Mutating a nanobody against a hydrolase

The target hydrolase: MATLRAPRPERATSMPERIYLAGPMSPASFGLSEAPSDWDWNHPAFNRLAAQYRAQGYEVVNPAELDAEAGDVGDLEWHEYLRRDIKVLADCTRIVMLPGWHNSKGARLEHYIASELGFEVDYL

The starting nanobody (VHH): QVQLQESGGGLVQPGGSLRLSCAASGFTFDDYVMSWVRQAPGEGREWVSSIGWDGGSTYYADSVKGRFTIARDNVKNTLYLLMDSLKSDDTAVYYCARLSYGSGEFDSWGQGTQVTVSS

Backbone model:
């Protein structure tokens, strides 16, 4: 007999498995009223975690690397960083909240968006 | 209730060293950025150093960079400030402070420990 017509394709895992790292970067997130001359935007903490997850085989979106690629750390307006980050966040399926994320306006927004999008959420 | 208790201050000659400690209790220590803030006689409070939750992120005021080292022991719930190459300008009361959740303000302070650098 003829095969029944297939149902609609499942969309289960058409998106890549990608981890987004979210956490504090700004001087205010660390209690500073202004940045010291050698402020590093907490990039070393992000880069260390990205390396750890990639060593375990995960694909990782690391905002510290996005900032470094742009060459504009601290030069963009807040809404420009946010727009960039939301675009890449939407392509992820898991978000990892670095310690202190609740002190970061951007990380709190990313947490909210990721939760509404049904992400797996990990807290460090 | 949140308690922060500094110790280790004292009188030291220029070029000398001291180690300050801050014993913390009444809260989950490793959930908070911790800082050292100092106040010289007749001056406002001056931020000295901050340390992130796991001790991996450390930050220093330009006036102390290269001379001071902040550290934390999250098992003992203790914050440290190692001060080397002390100068007379470092004379102050040193406070341990906790950064509040969701704001850039310190919400808990110790009583302070006096550091005096004089010949």
């Amino acid at each position: 007999m003829a095969t029944l017509r297939a149902p609609r394709p499942e969309r289960a895992t058409s998106m890549p498995e990608r981890i987004y790292l979210a956490g504090p970067m700004s001087p205010a997130s660390f209690g500073l009223s202004e940045a010291p001359s050698d402020w590093d935007w907490n990039h070393p903490a992000f880069n260390r975690l990205a390396a750890q997850y990639r060593a375990q085989g995960y694909e990782v979106v690391n905002p510290a690397e996005l900032d470094a690629e742009a060459g504009d750390v601290g030069d963009l307006e807040w809404h420009e960083y946010l727009r960039r980050d939301i675009k890449v966040l939407a392509d992820c399926t898991r978000i990892v909240m670095l310690p202190g994320w609740h002190n970061s306006k951007g990380a709190r927004l990313e947490h909210y968006i990721a939760s509404e999008l049904g992400f797996e959420v990990d807290y460090l | 209730q949140v308690q922060l208790q500094e110790s280790g201050g004292g009188l030291v000659q220029p070029g000398g060293s001291l180690r300050l400690s801050c014993a913390a209790s009444g809260f989950t220590f490793d959930d908070y950025v911790m800082s050292w803030v100092r106040q010289a006689p007749g001056e406002g409070r001056e931020w000295v150093s901050s340390i992130g939750w796991d001790g991996g992120s450390t930050y220093y005021a330009d006036s102390v960079k290269g001379r001071f080292t902040i550290a934390r022991d999250n098992v003992k719930n203790t914050l440290y400030l190692l001060m080397d190459s002390l100068k007379s300008d470092d004379t102050a009361v040193y406070y341990c402070a906790r950064l509040s959740y969701g704001s850039g303000e310190f919400d808990s302070w110790g009583q302070g420990t006096q550091v005096t650098v004089s010949s």

The site includes the target's short helix around Phe30, the loop from Gly31 to Asn42 with its acidic Asp38 and Asp40, and a patch from Pro99 to Asn103. The nanobody meets it with its three binding loops (CDR1, CDR2 and CDR3) and part of its framework. Numbering runs sequentially along each chain and follows no antibody scheme.

Structures and outcomes alike are computed rather than measured, with each change judged by its effect on a predicted interface. Every mutant is made from the baseline, the best nanobody so far, which at first is the starting design.

1. What does S57L+Y59W+Y101N do? In CDR2, Ser57 hydrogen-bonds to target Asn42, while Tyr59 lies against target Phe30, Trp39 and Asp40 and hydrogen-bonds to Asp40 and the Asn42 backbone. In CDR3, Tyr101 rests on target His102. The mutant ranks worse, and its position on the target is uncertain. Leucine and tryptophan lack the hydroxyls they replace, so lost hydrogen bonds are a plausible cause, though no single mutation can be blamed.

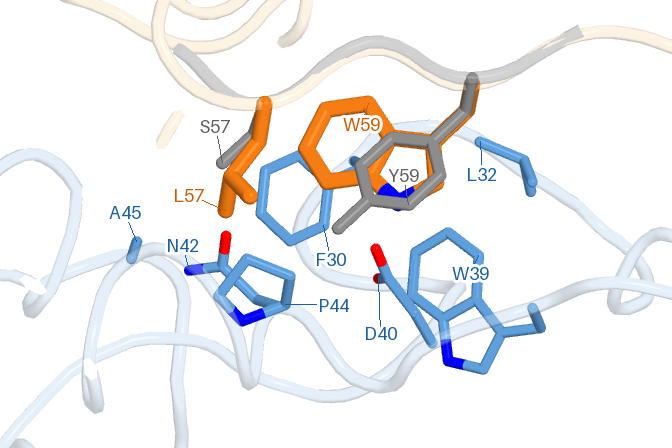
Y59W and S57L laid onto the baseline pose, with old side chains gray, new ones orange, and target residues, including Trp39, Asp40 and Asn42, blue. In every panel, a dashed line is a polar contact in that particular model; the discussion ignores those that don't recur across predictions.

2. How does Y59R+Y101N fare? Ser57 stays, but the binder again exchanges the tyrosines that meet target Asp40 and His102. The pair is predicted to be harmful. No reliable pose emerges. Arginine might seem a natural partner for an aspartate, but it may be a poor substitute for a ring that both packs and positions a hydroxyl. Y101N could also contribute.

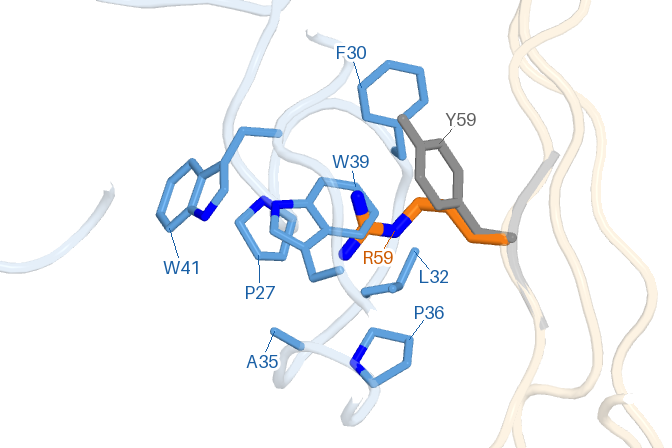
Y59R laid onto the baseline pose, near target Phe30, Leu32 and Trp39.

3. What happens with S50R alone? The binder's Ser50, in CDR2, hydrogen-bonds to the backbone of target Phe30. This mutant ranks worse and cannot be placed with confidence. A serine that reaches the target's backbone sits close to its surface, probably leaving too little room for a long, charged side chain.

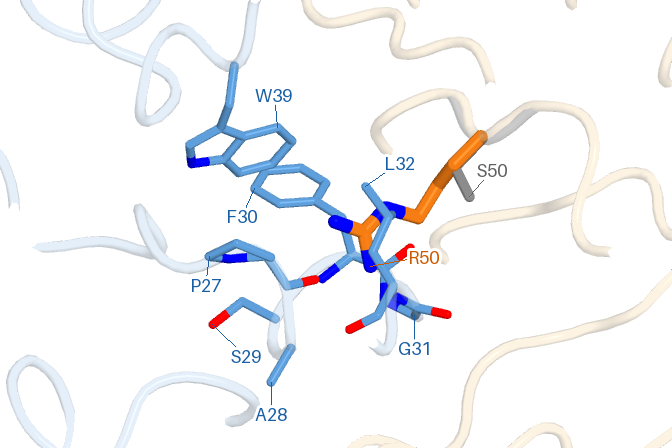
S50R superimposed on the baseline pose, beside target Phe30, Gly31 and Leu32.

4. Where does V33F+W53Q+Y59L rank? Val33 in CDR1 touches target Phe30, Trp53 in CDR2 spans target Pro24, Phe30, Pro99 and Gly100, and the binder's Tyr59 lies along the acidic loop. It ranks worse than the baseline, with no dependable picture of its contacts. Removing two aromatic side chains likely costs more packing than a new ring elsewhere can supply.

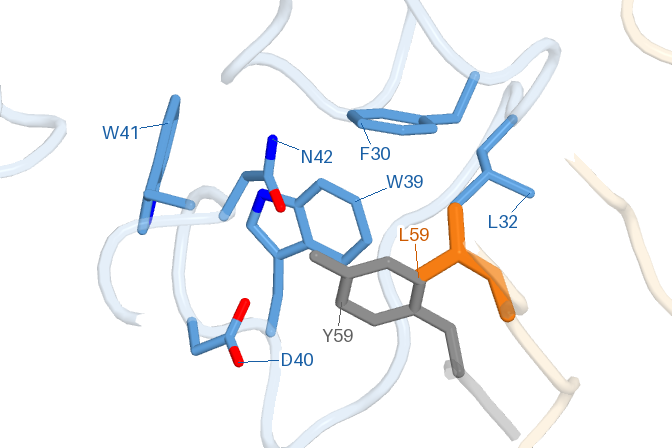
Y59L with target Phe30, Trp39, Asp40 and Asn42.

5. What comes of V33I+L99V+F106Y, three conservative swaps? The binder's Val33 and Leu99 contact target Phe30, and Leu99 and Phe106, both in CDR3, cover target Gly31. Together the mutations are predicted to be harmful, and the pose is unresolved. This patch may be sensitive to side-chain shape, so that similar chemistry is not enough.

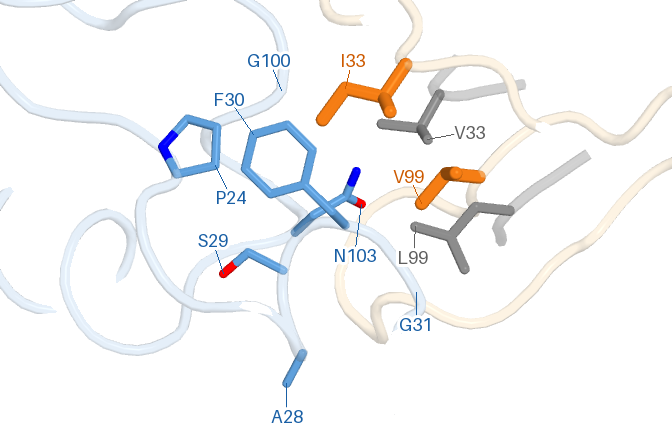
L99V and V33I with target Ser29, Phe30 and Gly31.

6. How about S50K+G104A? The binder's Ser50 bonds to the target's Phe30 backbone, while Gly104 in CDR3 only grazes target Ala28 and Gly31. The result ranks worse and yields no trustworthy pose. Lysine may crowd position 50 much as arginine would, although the alanine's effect cannot be separated out.

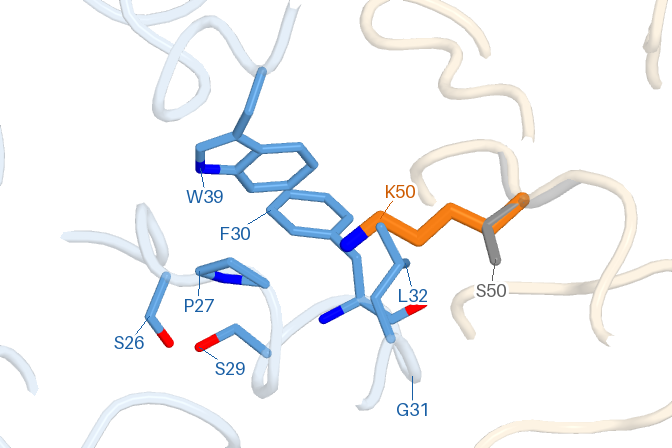
S50K laid onto the baseline pose, near target Ser29, Phe30 and Leu32.

7. What is the effect of F106T? The ring of the binder's Phe106 sits against target Gly31. The mutation is predicted to be harmful, leaving the arrangement of the complex in doubt. Glycine exposes backbone that a broad ring can cover, and threonine is probably too short to do the same.

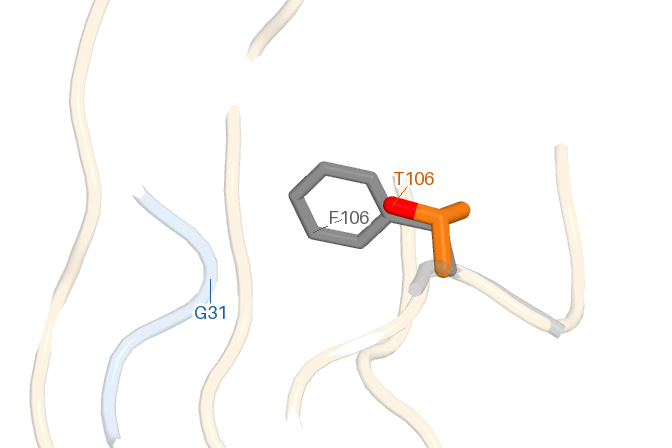
F106T with target Gly31.

8. How does S57Y+Y59H+L99D compare? The binder's Ser57 and Tyr59 hydrogen-bond to the acidic loop, and its Leu99 touches target Phe30 and Gly31. The mutant ranks worse, and no clear pose is found. Burying aspartate's charge beside a phenylalanine is likely costly, and the CDR2 mutations may disturb the hydrogen bonds too.

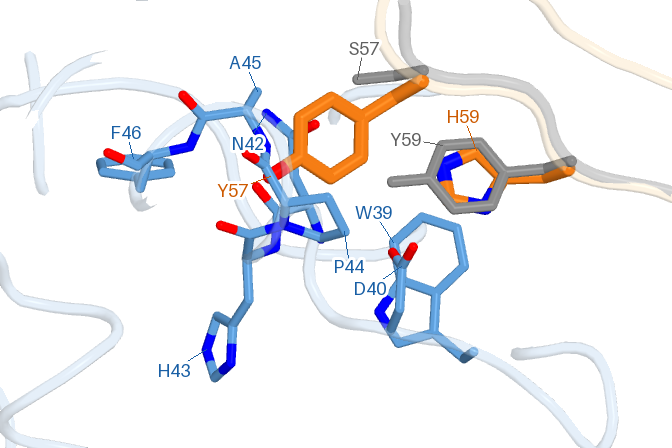
Y59H and S57Y overlaid on the baseline pose, with target Trp39, Asp40 and Asn42.

9. What does Y101S+G104P do in CDR3? Tyr101 leans on target His102, and Gly104 skims target Ala28 and Gly31. This mutant ranks better and becomes the baseline. Ser101 only brushes target His102 and Asn103, but Pro104 now packs against target Ala28. Elsewhere, the binder's Trp53 gains contact with target Asn103, and its Asp62 settles against target Ser37. Proline may add surface and steady the loop, though the gain belongs to the pair.

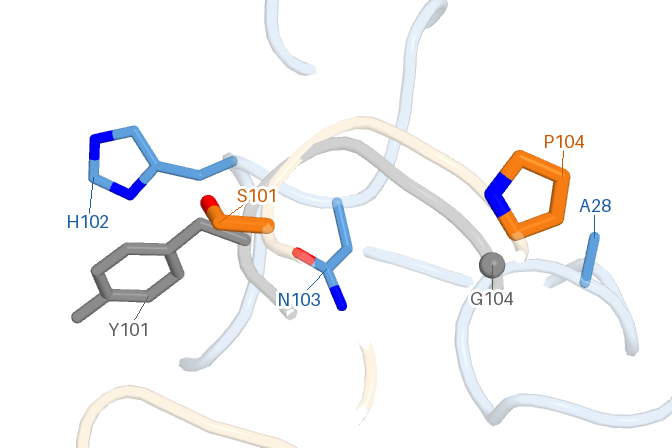
Y101S and G104P with target Ala28, His102 and Asn103.

10. What if the same positions change again, to S101K+P104S? The binder's Ser101 lightly touches target His102 and Asn103, and its Pro104 rests on target Ala28. The pair is predicted to be harmless, ranking about level, so the baseline stays. Ser104 keeps the Ala28 contact, and Lys101 just reaches target Asn103. That asparagine loses its contacts with binder Trp53 and Gly102 but gains hydrogen bonds with the backbones of binder Ser100 and Ser103, a trade that may even out.

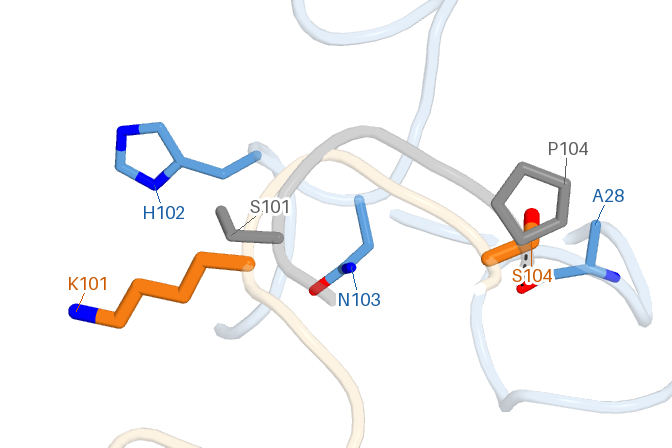
P104S and S101K with target Ala28, His102 and Asn103.

11. Where does S35I+P104L land? Ser35 in CDR1 has only slight contact with target Phe30, while the binder's Pro104 meets target Ala28. It ranks far worse, without a credible pose. Both mutations add bulk, and either might disturb the fit, but this mutant alone cannot say which.

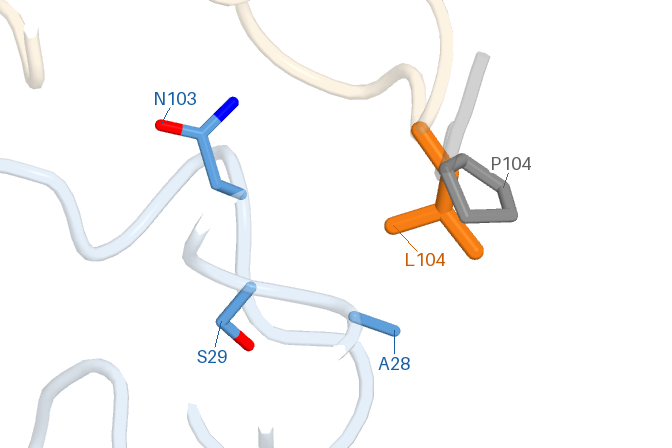
P104L with target Ala28, Ser29 and Asn103.

12. How does this baseline respond to Y59R+S101N? Its Tyr59 contacts target Phe30, Trp39 and Asp40 and hydrogen-bonds to Asp40 and Asn42, whereas its Ser101 hardly reaches target His102 and Asn103. The combination is predicted to be very harmful. The new contacts cannot be read reliably, but Tyr59 has much more to lose and is the likelier cause.

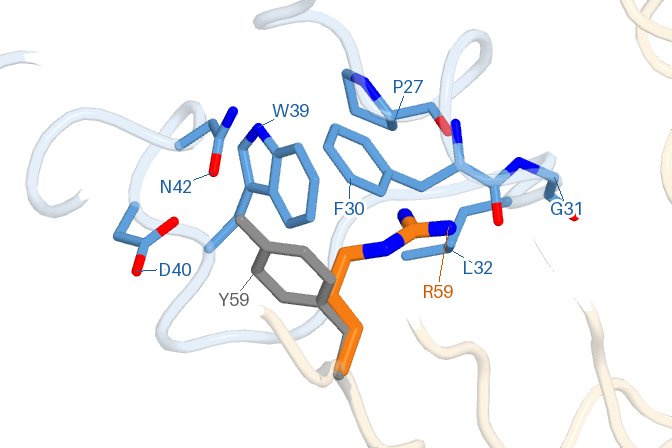
Y59R laid onto the baseline pose, among target Phe30, Trp39, Asp40 and Asn42.

13. What follows from S50F+Y59I+L99I? All three original residues meet target Phe30, Ser50 through a hydrogen bond and the others through packing, and Tyr59 also bonds to the acidic loop. The mutant ranks far worse and has no well-defined placement. The new side chains are all hydrophobic, but they cannot replace the hydrogen bonds, and phenylalanine may overfill position 50.

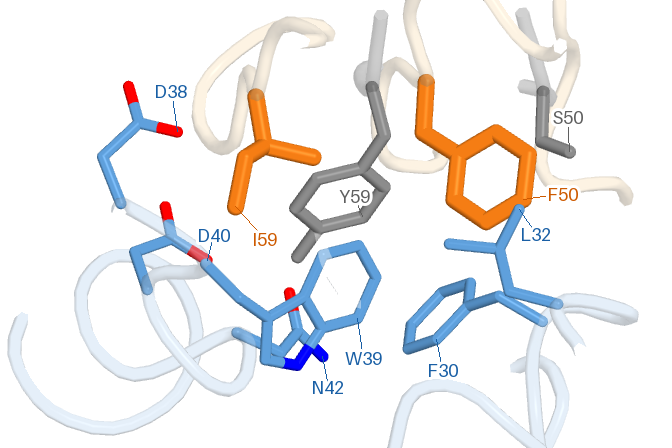
Y59I and S50F with target Phe30, Leu32, Trp39 and Asp40.

14. What does P104L do by itself? The binder's Pro104 touches target Ala28. This mutant ranks far better and is the new baseline. Leu104 reaches both target Ala28 and Asn103, so its longer side chain may help by bridging two parts of the site. Binder Asp62 replaces Trp47 against target Pro36, and binder Gly102 loses its backbone bond to target Asn103. The result also points to S35I as the liability in mutant 11, at least alongside this leucine.

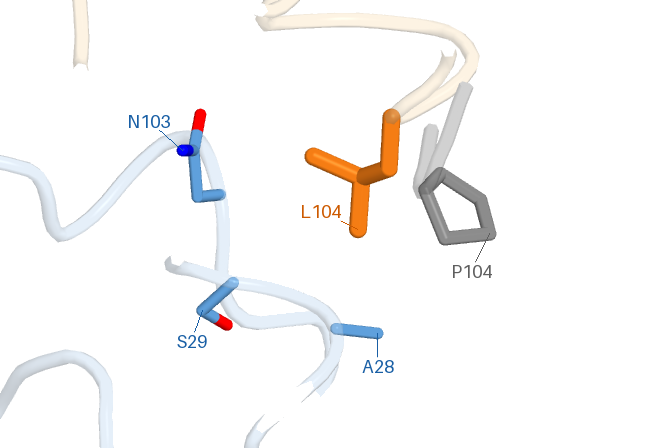
P104L beside target Ala28, Ser29 and Asn103.

15. How does G52M turn out? Gly52 in CDR2 makes only glancing contact with target Phe30. The mutation is predicted to be strongly harmful, and the pose becomes uncertain. With the neighboring residues as they are, methionine may not fit between the loop and the target's ring.

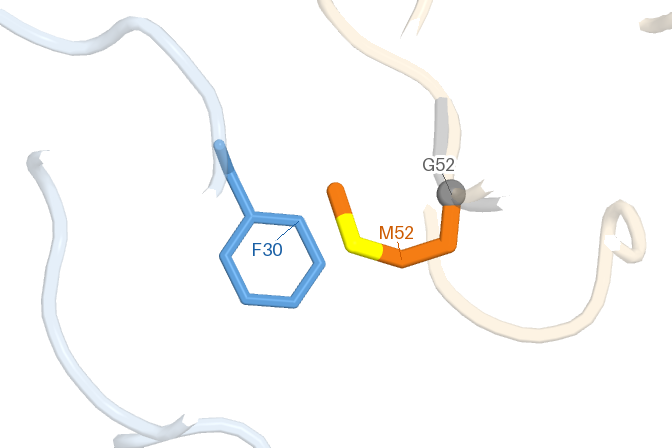
G52M superimposed on the baseline pose, next to target Phe30.

16. And V33H+G52L+L104P? The binder's Val33 rests on target Phe30, its Gly52 grazes the same residue, and its Leu104 spans target Ala28 and Asn103. The set is predicted to be helpful, and all three mutations enter the baseline. The pose shifts: His33 and Leu52 both pack against target Phe30, His33 also touches target Pro99 and hydrogen-bonds to its backbone, and Pro104 meets target Ser29 and Asn103. Target Arg48 gains a salt bridge with binder Asp54 and a hydrogen bond to the backbone of binder Gly56. Binder Trp47 returns to target Pro36, while binder Ser50 loses its hydrogen bond and Trp53 leaves target Pro24 and Phe30. The shift may explain why a large residue at 52 and the return of proline work in this combination, but no mutation is isolated.

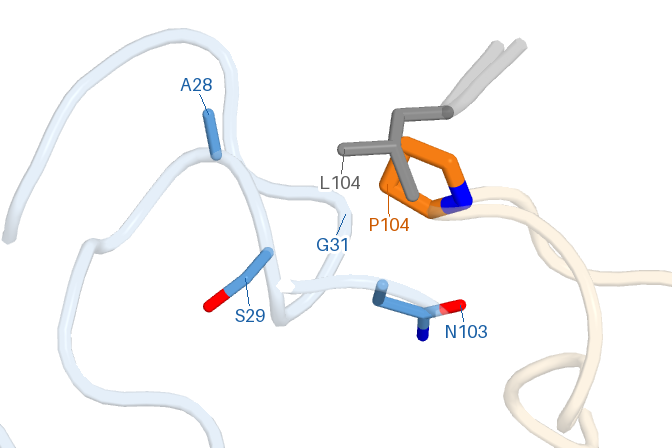
L104P with target Ala28, Ser29, Gly31 and Asn103.

17. What difference does D31M make? Asp31 in CDR1 is only just in contact with target Pro99. The mutant ranks far worse. Met31 touches that proline just as faintly, so the contacts do not explain the drop.

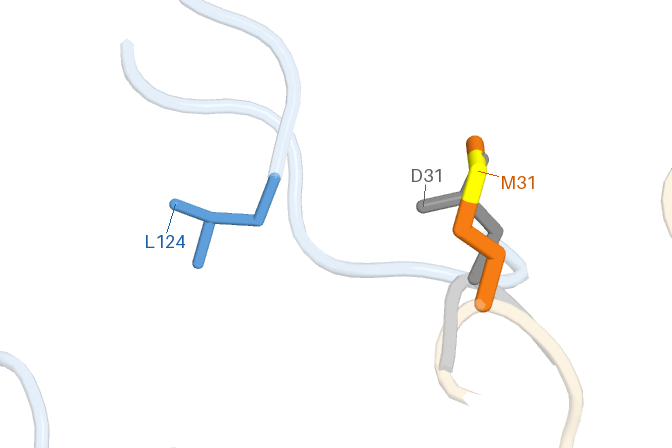
D31M with target Leu124.

18. What about Y59R alone? In the shifted pose, the binder's Tyr59 lies against target Trp39 and Asp40 and hydrogen-bonds to the latter. Arginine is predicted to be very harmful, and no convincing pose remains. With no other mutation to share the blame, this suggests that the tyrosine's ring and hydroxyl suit the loop better than a flexible positive charge does.

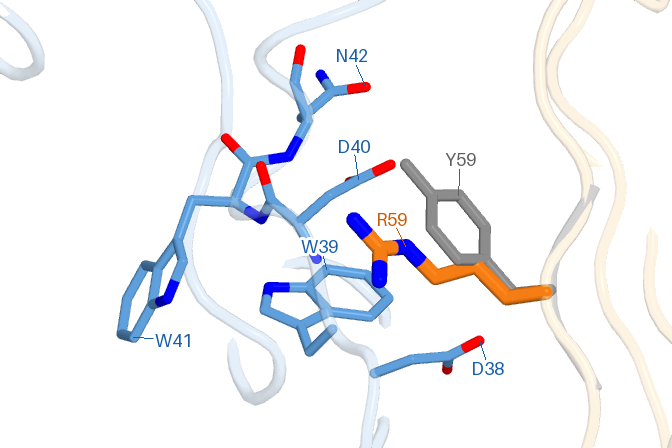
Y59R laid onto the baseline pose, near target Asp38, Trp39 and Asp40.

The best design overall is mutant 16. It carries V33H+G52L+Y101S+G104P relative to the start, ranks far better than the starting design, and has a confidently predicted interface.

Its sequence: QVQLQESGGGLVQPGGSLRLSCAASGFTFDDYHMSWVRQAPGEGREWVSSILWDGGSTYYADSVKGRFTIARDNVKNTLYLLMDSLKSDDTAVYYCARLSSGSPEFDSWGQGTQVTVSS

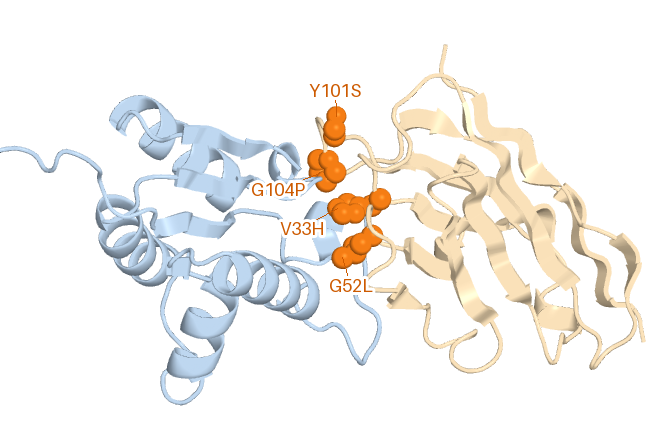
The whole final complex, with the target pale blue, the binder pale orange, and side chains that differ from the start as orange spheres.

The predictions favor a binder that surrounds target Phe30 with closely fitting side chains, here His33, Leu52 and Leu99, and covers target Pro99 with His33 and Trp53. Along the acidic loop they favor tyrosine at binder position 59, since every mutant that replaces it ranks worse. In the model, framework Trp47 covers target Leu32 and Pro36, framework Asp62 hydrogen-bonds to target Ser37, and salt bridges join binder Lys65 to target Asp38 and binder Asp54 to target Arg48, though no mutant tests these four positions.

In CDR3, the predictions favor keeping Phe106 and giving position 104 a side chain that packs near target Ala28 or Ser29. Leucine does best there in the earlier pose, while proline serves in the shifted one. Position 101 appears more permissive.

The changes to avoid are arginine at 59, threonine at 106, methionine at 31 or 52, and probably any large side chain at 50 or isoleucine at 35. Added bulk near target Phe30 is favored only in a combination that shifts the pose, so neighboring positions are best judged together, and a residue with little contact is not necessarily free to change.